Mutating a nanobody against a Mut7-C RNase domain

The surface covered by the nanobody combined hydrophobic side chains, several arginines, and loops and strand edges with backbone groups available for hydrogen bonding. It belonged to a Mut7-C RNase domain-containing protein from Pseudomonadota. All structures and binding changes described here were computed from predicted interfaces, and none was measured.

Target sequence: METKFLCDAMLARLARYLRAGGYDTALADSASADREVLRQAAVEGRWLITADRKIIEHKAARGRVVMLPHGSLDAQAEVLGKHFAMDWTGRAFSRCLLDNAPLSPVSEQAMDRVPLDVRQSGEAVMQCPSCQRIYWQGSHYRRMMGRLRRWQGAEK

Starting nanobody sequence: QVQLVESGGGLVQAGGSLRLSCAASGFDISVWRMEWYRQAPGKEREGVAVISKSGHGTRYADSVKGRFTISRDNAKNTVYLQMNSLKPEDTAVYYCNVPDIKINGDEFDYWGQGTQVTVSA

Predicted structure:
Amino acid sequence: METKFLCDAMLARLARYLRAGGYDTALADSASADREVLRQAAVEGRWLITADRKIIEHKAARGRVVMLPHGSLDAQAEVLGKHFAMDWTGRAFSRCLLDNAPLSPVSEQAMDRVPLDVRQSGEAVMQCPSCQRIYWQGSHYRRMMGRLRRWQGAEK
Amino acid sequence: QVQLVESGGGLVQAGGSLRLSCAASGFDISVWRMEWYRQAPGKEREGVAVISKSGHGTRYADSVKGRFTISRDNAKNTVYLQMNSLKPEDTAVYYCNVPDIKINGDEFDYWGQGTQVTVSA
């Protein structure tokens, strides 16, 4: 059973790391009221992840809500590891960081946008079918993977 | 080329106010959500405020709620952070941020250079 998340609007950076780890993770619209965010989580079958004490005090927040500490991504990941059996690396970079869509192998038409050295390396290049973003193992990838690996090492 | 330039920081006494600006160039902010973050010495960056592309959806960190107001002026391609009732714990470098507007794999977020806010007791 794959756990799905809804991050409150202030947790966009965590949502991107959850997506980088391959988790289906929605980000709440900053225009949505707390009640609507709670309804979205319930309807979509998602755990609501929030650092907002006000939303956790809502009667509709009973059940599938996890309260996170403020600030530190590492502390937030630690709390998630206590609540869930997280696999931070096994499906890493299988989802678009911006729109949560599952990634596909880059199309032949899009290969021209891939730097020549990356094309020649033979490494897998992925593409978001929704926003057309291309992903490969560059510096951004390596920075995020380093953090995901540290989190994975702490999952004991 | 995409640039974000923060300004308006400075030294202020506790209880005072500052207004930060983030001037964007190289892209049109009107179609993007915009965010403010801050980083105190020795700490990770933390989210402070977010504003939807329409300007009507705003959210704040609990520590600043009621004291800070994020706003945007799309005609000036600029985002603001009005900071009132400042406390010493608000001391940090403040950054504006936009999600990656367009990448080919290696750039994810655009950040400004930051502006220092120092709140004395």

Residues are numbered sequentially along each chain, without an antibody numbering scheme, and belong to the nanobody unless marked as the target's. In the starting model, CDR2 lay against target Met10 and Ser30, while framework residues Glu44 and Lys65 formed salt bridges with target Arg147 and Asp52, respectively. CDR3 reached target Arg16 and the stretch from Arg133 to His140. Each design was made from, and compared with, the best sequence so far, called the parent sequence.

The first design changed Ser52 to Thr in CDR2 and Asp106 to Gln in CDR3, and was predicted to be strongly deleterious. Ser52 had only grazed target Ser30, whereas Asp106 had rested on target Gly138 and hydrogen-bonded to the backbone of target Ser139. A longer, uncharged side chain may have suited that site poorly, but the variant could not be placed reliably on the target, and neither mutation could be singled out.

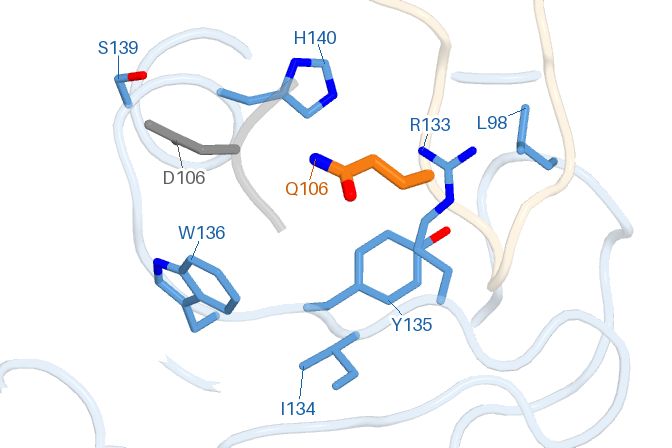
Asp106 to Gln near target Trp136, Ser139 and His140, with the old side chain in gray, the new one in orange and target residues in blue. Only one of the repeated predictions is pictured each time, with dashes for its possible hydrogen bonds; the text follows the consensus of the predictions, so the two can differ.

The second design, Ala49 to Leu in the framework with Ile51 to Leu in CDR2, ranked far lower than the parent sequence. The original residues had made only marginal contact with target Met10 and Ser30, respectively. No dependable complex emerged, and such slight contacts did not explain the loss.

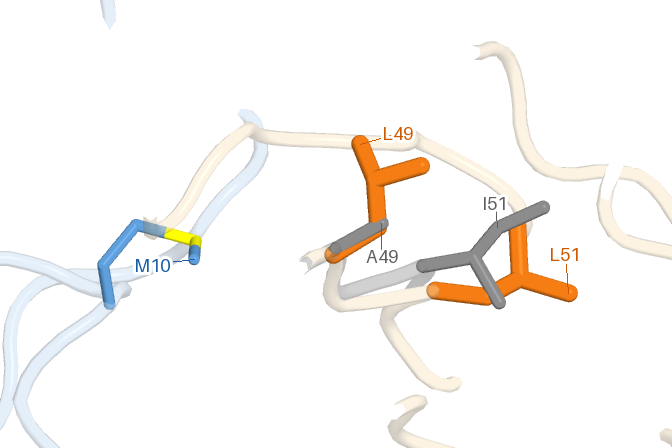
Ala49 to Leu and Ile51 to Leu, shown with target Met10.

Changing Asn104 to Met and Phe108 to Tyr, both in CDR3, was predicted to be highly damaging. Asn104 had been at the fringe of target Arg113, while Phe108 had packed against target Leu97, Arg133 and His140. Tyrosine adds a hydroxyl that needs both room and a polar partner, which this site may have lacked. The binding mode became uncertain, however, and the methionine could also have been responsible.

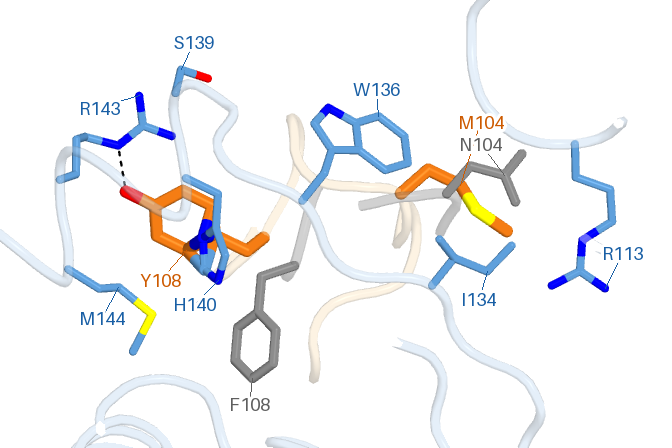
Asn104 to Met and Phe108 to Tyr amid target Arg113, Ile134, His140 and Arg143.

Ala49 to Pro, made alone, ranked much lower and left no credible pose. Alanine had scarcely reached target Met10, so the cause may have lain within the nanobody. Both proline and the earlier leucine could have disturbed a framework strand suited to a small, ordinary side chain.

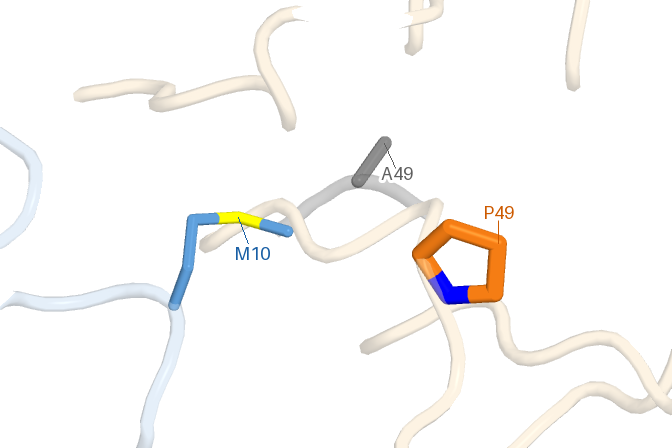
Ala49 to Pro beside target Met10.

In CDR3, Pro99 to Ser was predicted to be beneficial. Proline had just brushed target Leu98, whereas serine hydrogen-bonded to target Arg16. Elsewhere, Val50 gained packing against target Ala9, and the Ser52 backbone bonded to target Ser30 while Arg59 lost its bond to that residue's backbone. The new polar contact or relief from proline's backbone constraint may have helped. This design became the parent sequence.

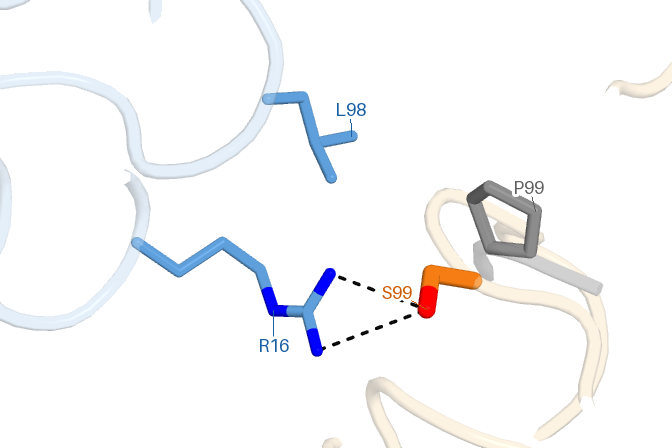
Pro99 to Ser with target Arg16 and Leu98.

The next design combined Lys102 to Asn with Asp109 to Arg in CDR3, and its predicted effect was severely deleterious. Lys102 had hydrogen-bonded to the backbone of target Cys131, and Asp109 had formed a salt bridge with target Arg16. Placing one arginine opposite another plausibly turned attraction into repulsion, although no reliable structure was available to confirm this.

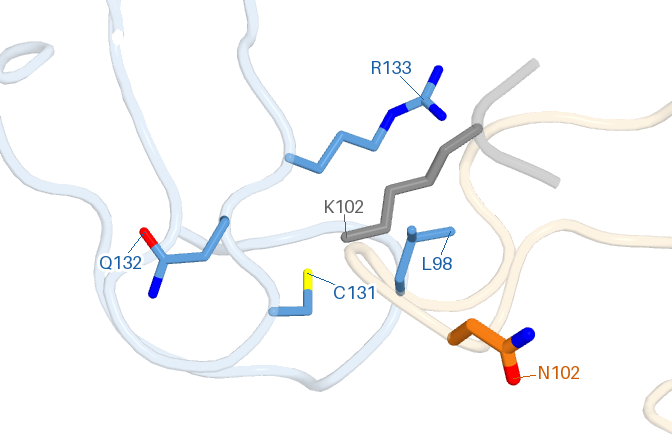
Lys102 to Asn near target Cys131, Gln132 and Arg133.

Gly47 to Val in the framework, together with Ser99 to Val, ranked higher. Val47 packed against target Met10, which glycine had hardly reached, and Val99 exchanged the hydrogen bond to target Arg16 for packing against target Leu98. Asp100 gained packing and a salt bridge with target Arg133, and the Lys102 backbone bonded to the same arginine. The recent Val50 and Ser52 contacts disappeared, as did Glu46 packing on target Gly71. Pairing hydrophobic side chains probably helped, though the shares of the two valines were unknown. Both were carried forward.

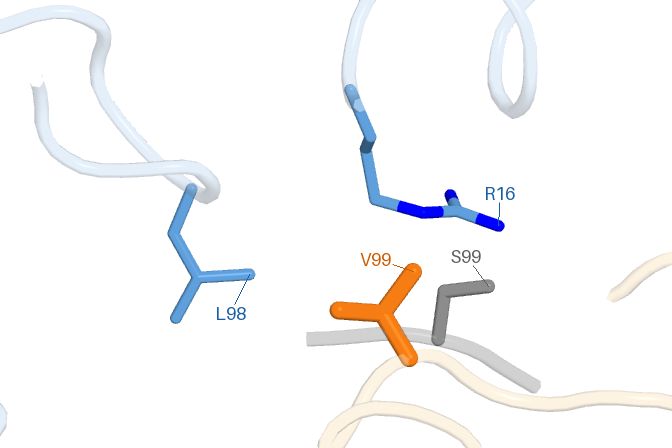
Ser99 to Val alongside target Arg16 and Leu98.

Ser52 to Tyr with Asn104 to Leu was predicted to be very damaging. In the parent sequence, Asn104 now packed against and hydrogen-bonded to target Arg113, and a leucine side chain cannot make such a bond. Tyrosine also added considerable bulk where serine had skimmed target Ser30. With no convincing complex, either explanation remained possible.

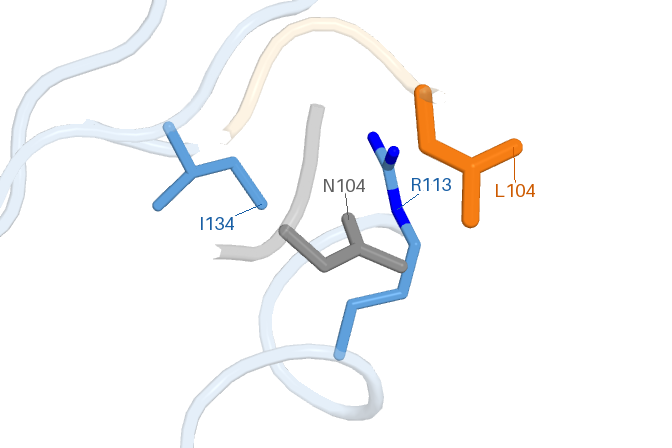
Asn104 to Leu near target Arg113 and Ile134.

A design carrying Ile103 to Val and Phe108 to Ser, both in CDR3, ranked lower. The backbone hydrogen bond between position 103 and target Ile134 was lost, leaving valine in faint contact with target Arg133. Ser108 kept no steady contact in place of the ring's packing on target Leu97, Arg133 and His140. Asp100 and Asn104 also lost packing, suggesting that the smaller side chains left the loop less well seated.

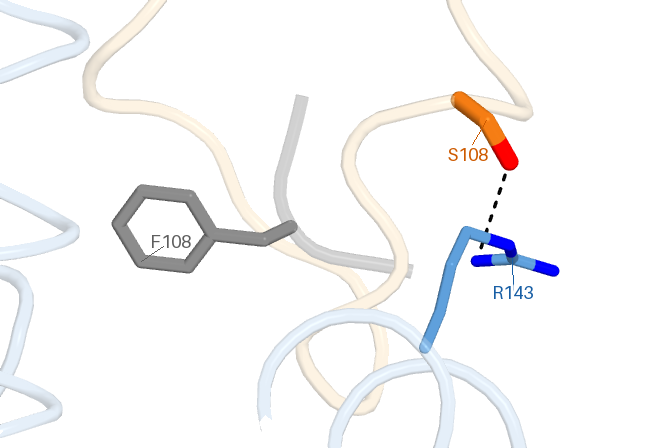
Phe108 to Ser, shown with target Arg143.

The CDR3 mutations Asn97 to Gln and Glu107 to Gln were together predicted to be advantageous. Asn97 had lacked a steady contact, and Gln97 just reached target Arg16. Glu107 had grazed target His140, whereas Gln107 hydrogen-bonded through its backbone to target Arg133. Lys102 lost its backbone bond to that arginine, and Glu46 regained its packing on target Gly71. These modest shifts did not clearly explain the gain. Both glutamines entered the parent sequence.

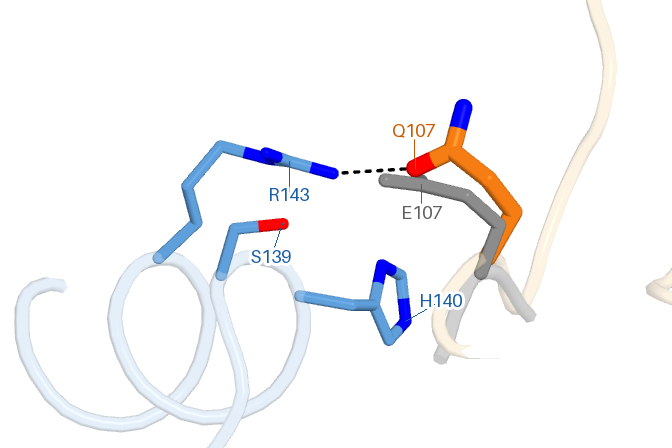
Glu107 to Gln near target Ser139, His140 and Arg143.

Reverting Val47 to Gly while changing Asp106 to Glu ranked far lower. Glycine gave up most of the contact with target Met10. Glu106 kept the aspartate's packing on target Gly138 and its hydrogen bonding to the backbone and side chain of target Ser139, and added packing on target Trp136 and Ser139. Farther along the loop, however, Asp109 lost its salt bridge with target Arg16.

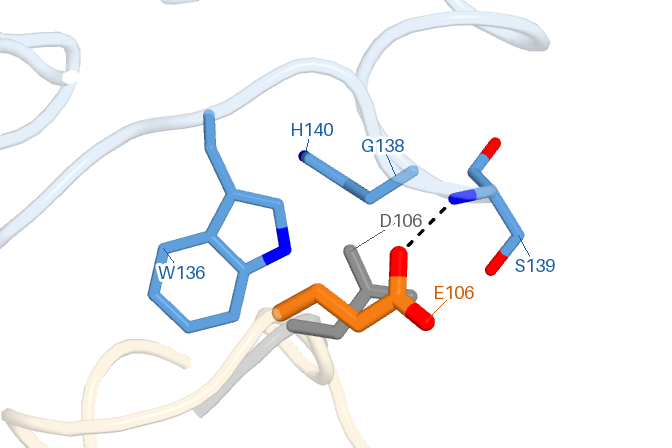
Asp106 to Glu among target Trp136, Gly138, Ser139 and His140.

Ile103 to Gly was predicted to be roughly neutral. Packing against target Gln132 and Arg133 faded, but Gly105 took over the backbone hydrogen bond to target Ile134 while losing its own to target Arg133. Asp106 lost contact with target Gly138 and the Ser139 backbone, and Arg59 gained a salt bridge with target Asp34. The interface apparently compensated, which hinted that the earlier loss with Val103 and Ser108 owed more to removing the phenylalanine. The parent sequence was kept.

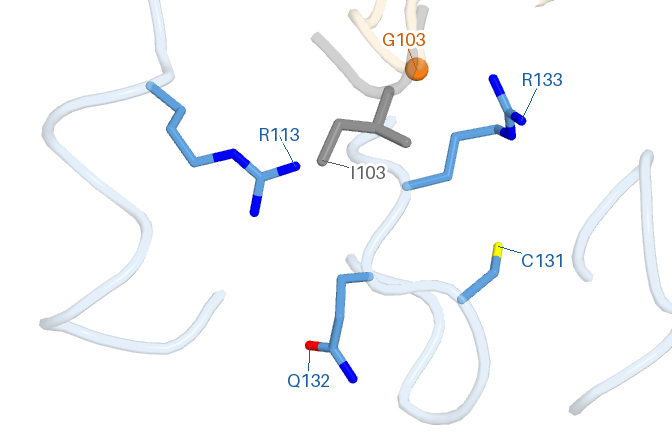
Ile103 to Gly near target Arg113, Gln132 and Arg133.

Ile51 to Asn with Lys102 to Ala was predicted to be strongly damaging. Position 51 still only skimmed target Ser30. Ala102 made a backbone hydrogen bond to target Arg133, which lysine had only brushed, and Arg59 again paired with target Asp34. However, Ile103 lost its backbone bond to target Ile134, and Asn104 its packing on target Arg113. These changes did not readily account for so large a drop, and losing isoleucine may have disturbed the nanobody's own packing.

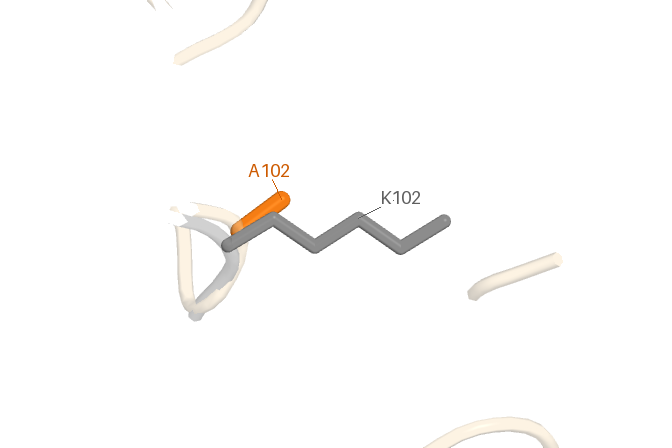
Lys102 to Ala, with no target residue close enough to be drawn.

Asp106 to Glu on its own ranked much lower. Glutamate again preserved the local hydrogen bonding and reached target Trp136, but Glu44 lost a hydrogen bond to target Ser72, and Glu46 and Asn104 lost packing on target Gly71 and Arg113, respectively. The extra methylene, also present in glutamine, may have shifted the nanobody's seating. This mutation was enough to cause a large loss, so the cost of the earlier Val47 reversion remained unknown.

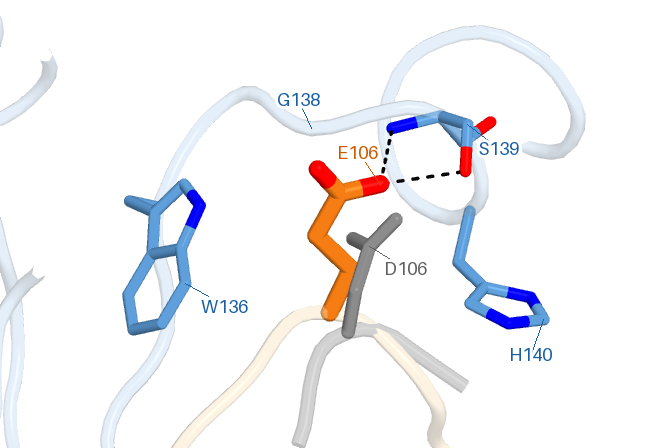
Asp106 to Glu beside target Trp136, Gly138 and Ser139.

For Ser52 to Glu with Gln107 to Met, the prediction was strongly deleterious, and the binding mode was unresolved. Ser52 had been marginal to target Ser30, and Gln107 had bonded to target Arg133 through its backbone, which methionine could also do. The old contacts therefore offered little explanation.

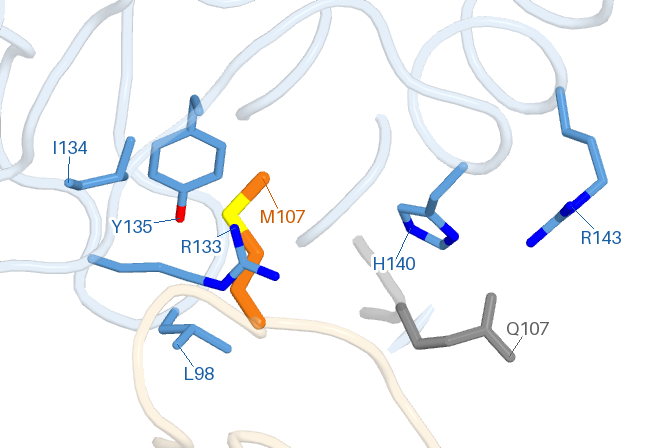
Gln107 to Met near target Arg133, Tyr135, His140 and Arg143.

The best design overall was the tenth, which carried Gly47 to Val, Asn97 to Gln, Pro99 to Val and Glu107 to Gln. It ranked far higher than the starting nanobody, and its interface was predicted with confidence.

Final nanobody sequence: QVQLVESGGGLVQAGGSLRLSCAASGFDISVWRMEWYRQAPGKEREVVAVISKSGHGTRYADSVKGRFTISRDNAKNTVYLQMNSLKPEDTAVYYCQVVDIKINGDQFDYWGQGTQVTVSA

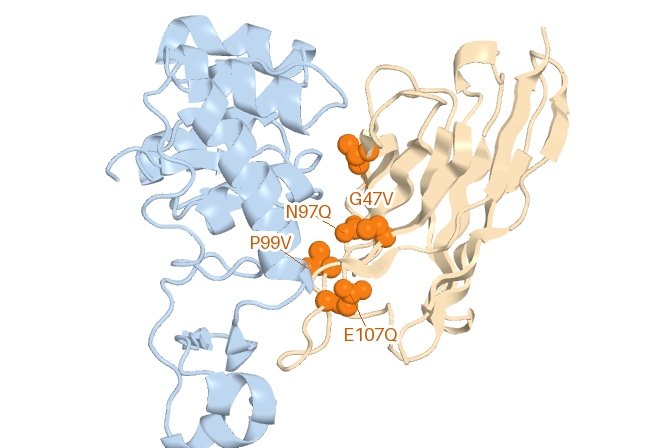
The final complex, with the target in pale blue, the nanobody in pale orange and side chains that differ from the start as orange spheres.

Against this target, the predictions favored small hydrophobic side chains at positions 47 and 99, facing target Met10 and Leu98, and phenylalanine at 108 against target Leu97, Arg133 and His140. They favored the short aspartate at 106 beside target Gly138 and Ser139, and the pair of glutamines at 97 and 107. The best model also matched target Arg133, Arg16 and Arg147 with acidic Asp100, Asp109 and Glu44, respectively, and target Arg113 with polar Asn104, while the side chain at 103 appeared dispensable.

The clearest changes to avoid were lengthening Asp106 and placing proline at 49 or 99. Enlarging Ser52, reversing the charge at 109, and replacing Ile51, Lys102, Asn104 or Phe108 also accompanied predicted losses, though only in paired mutations, so each is a caution rather than an isolated effect.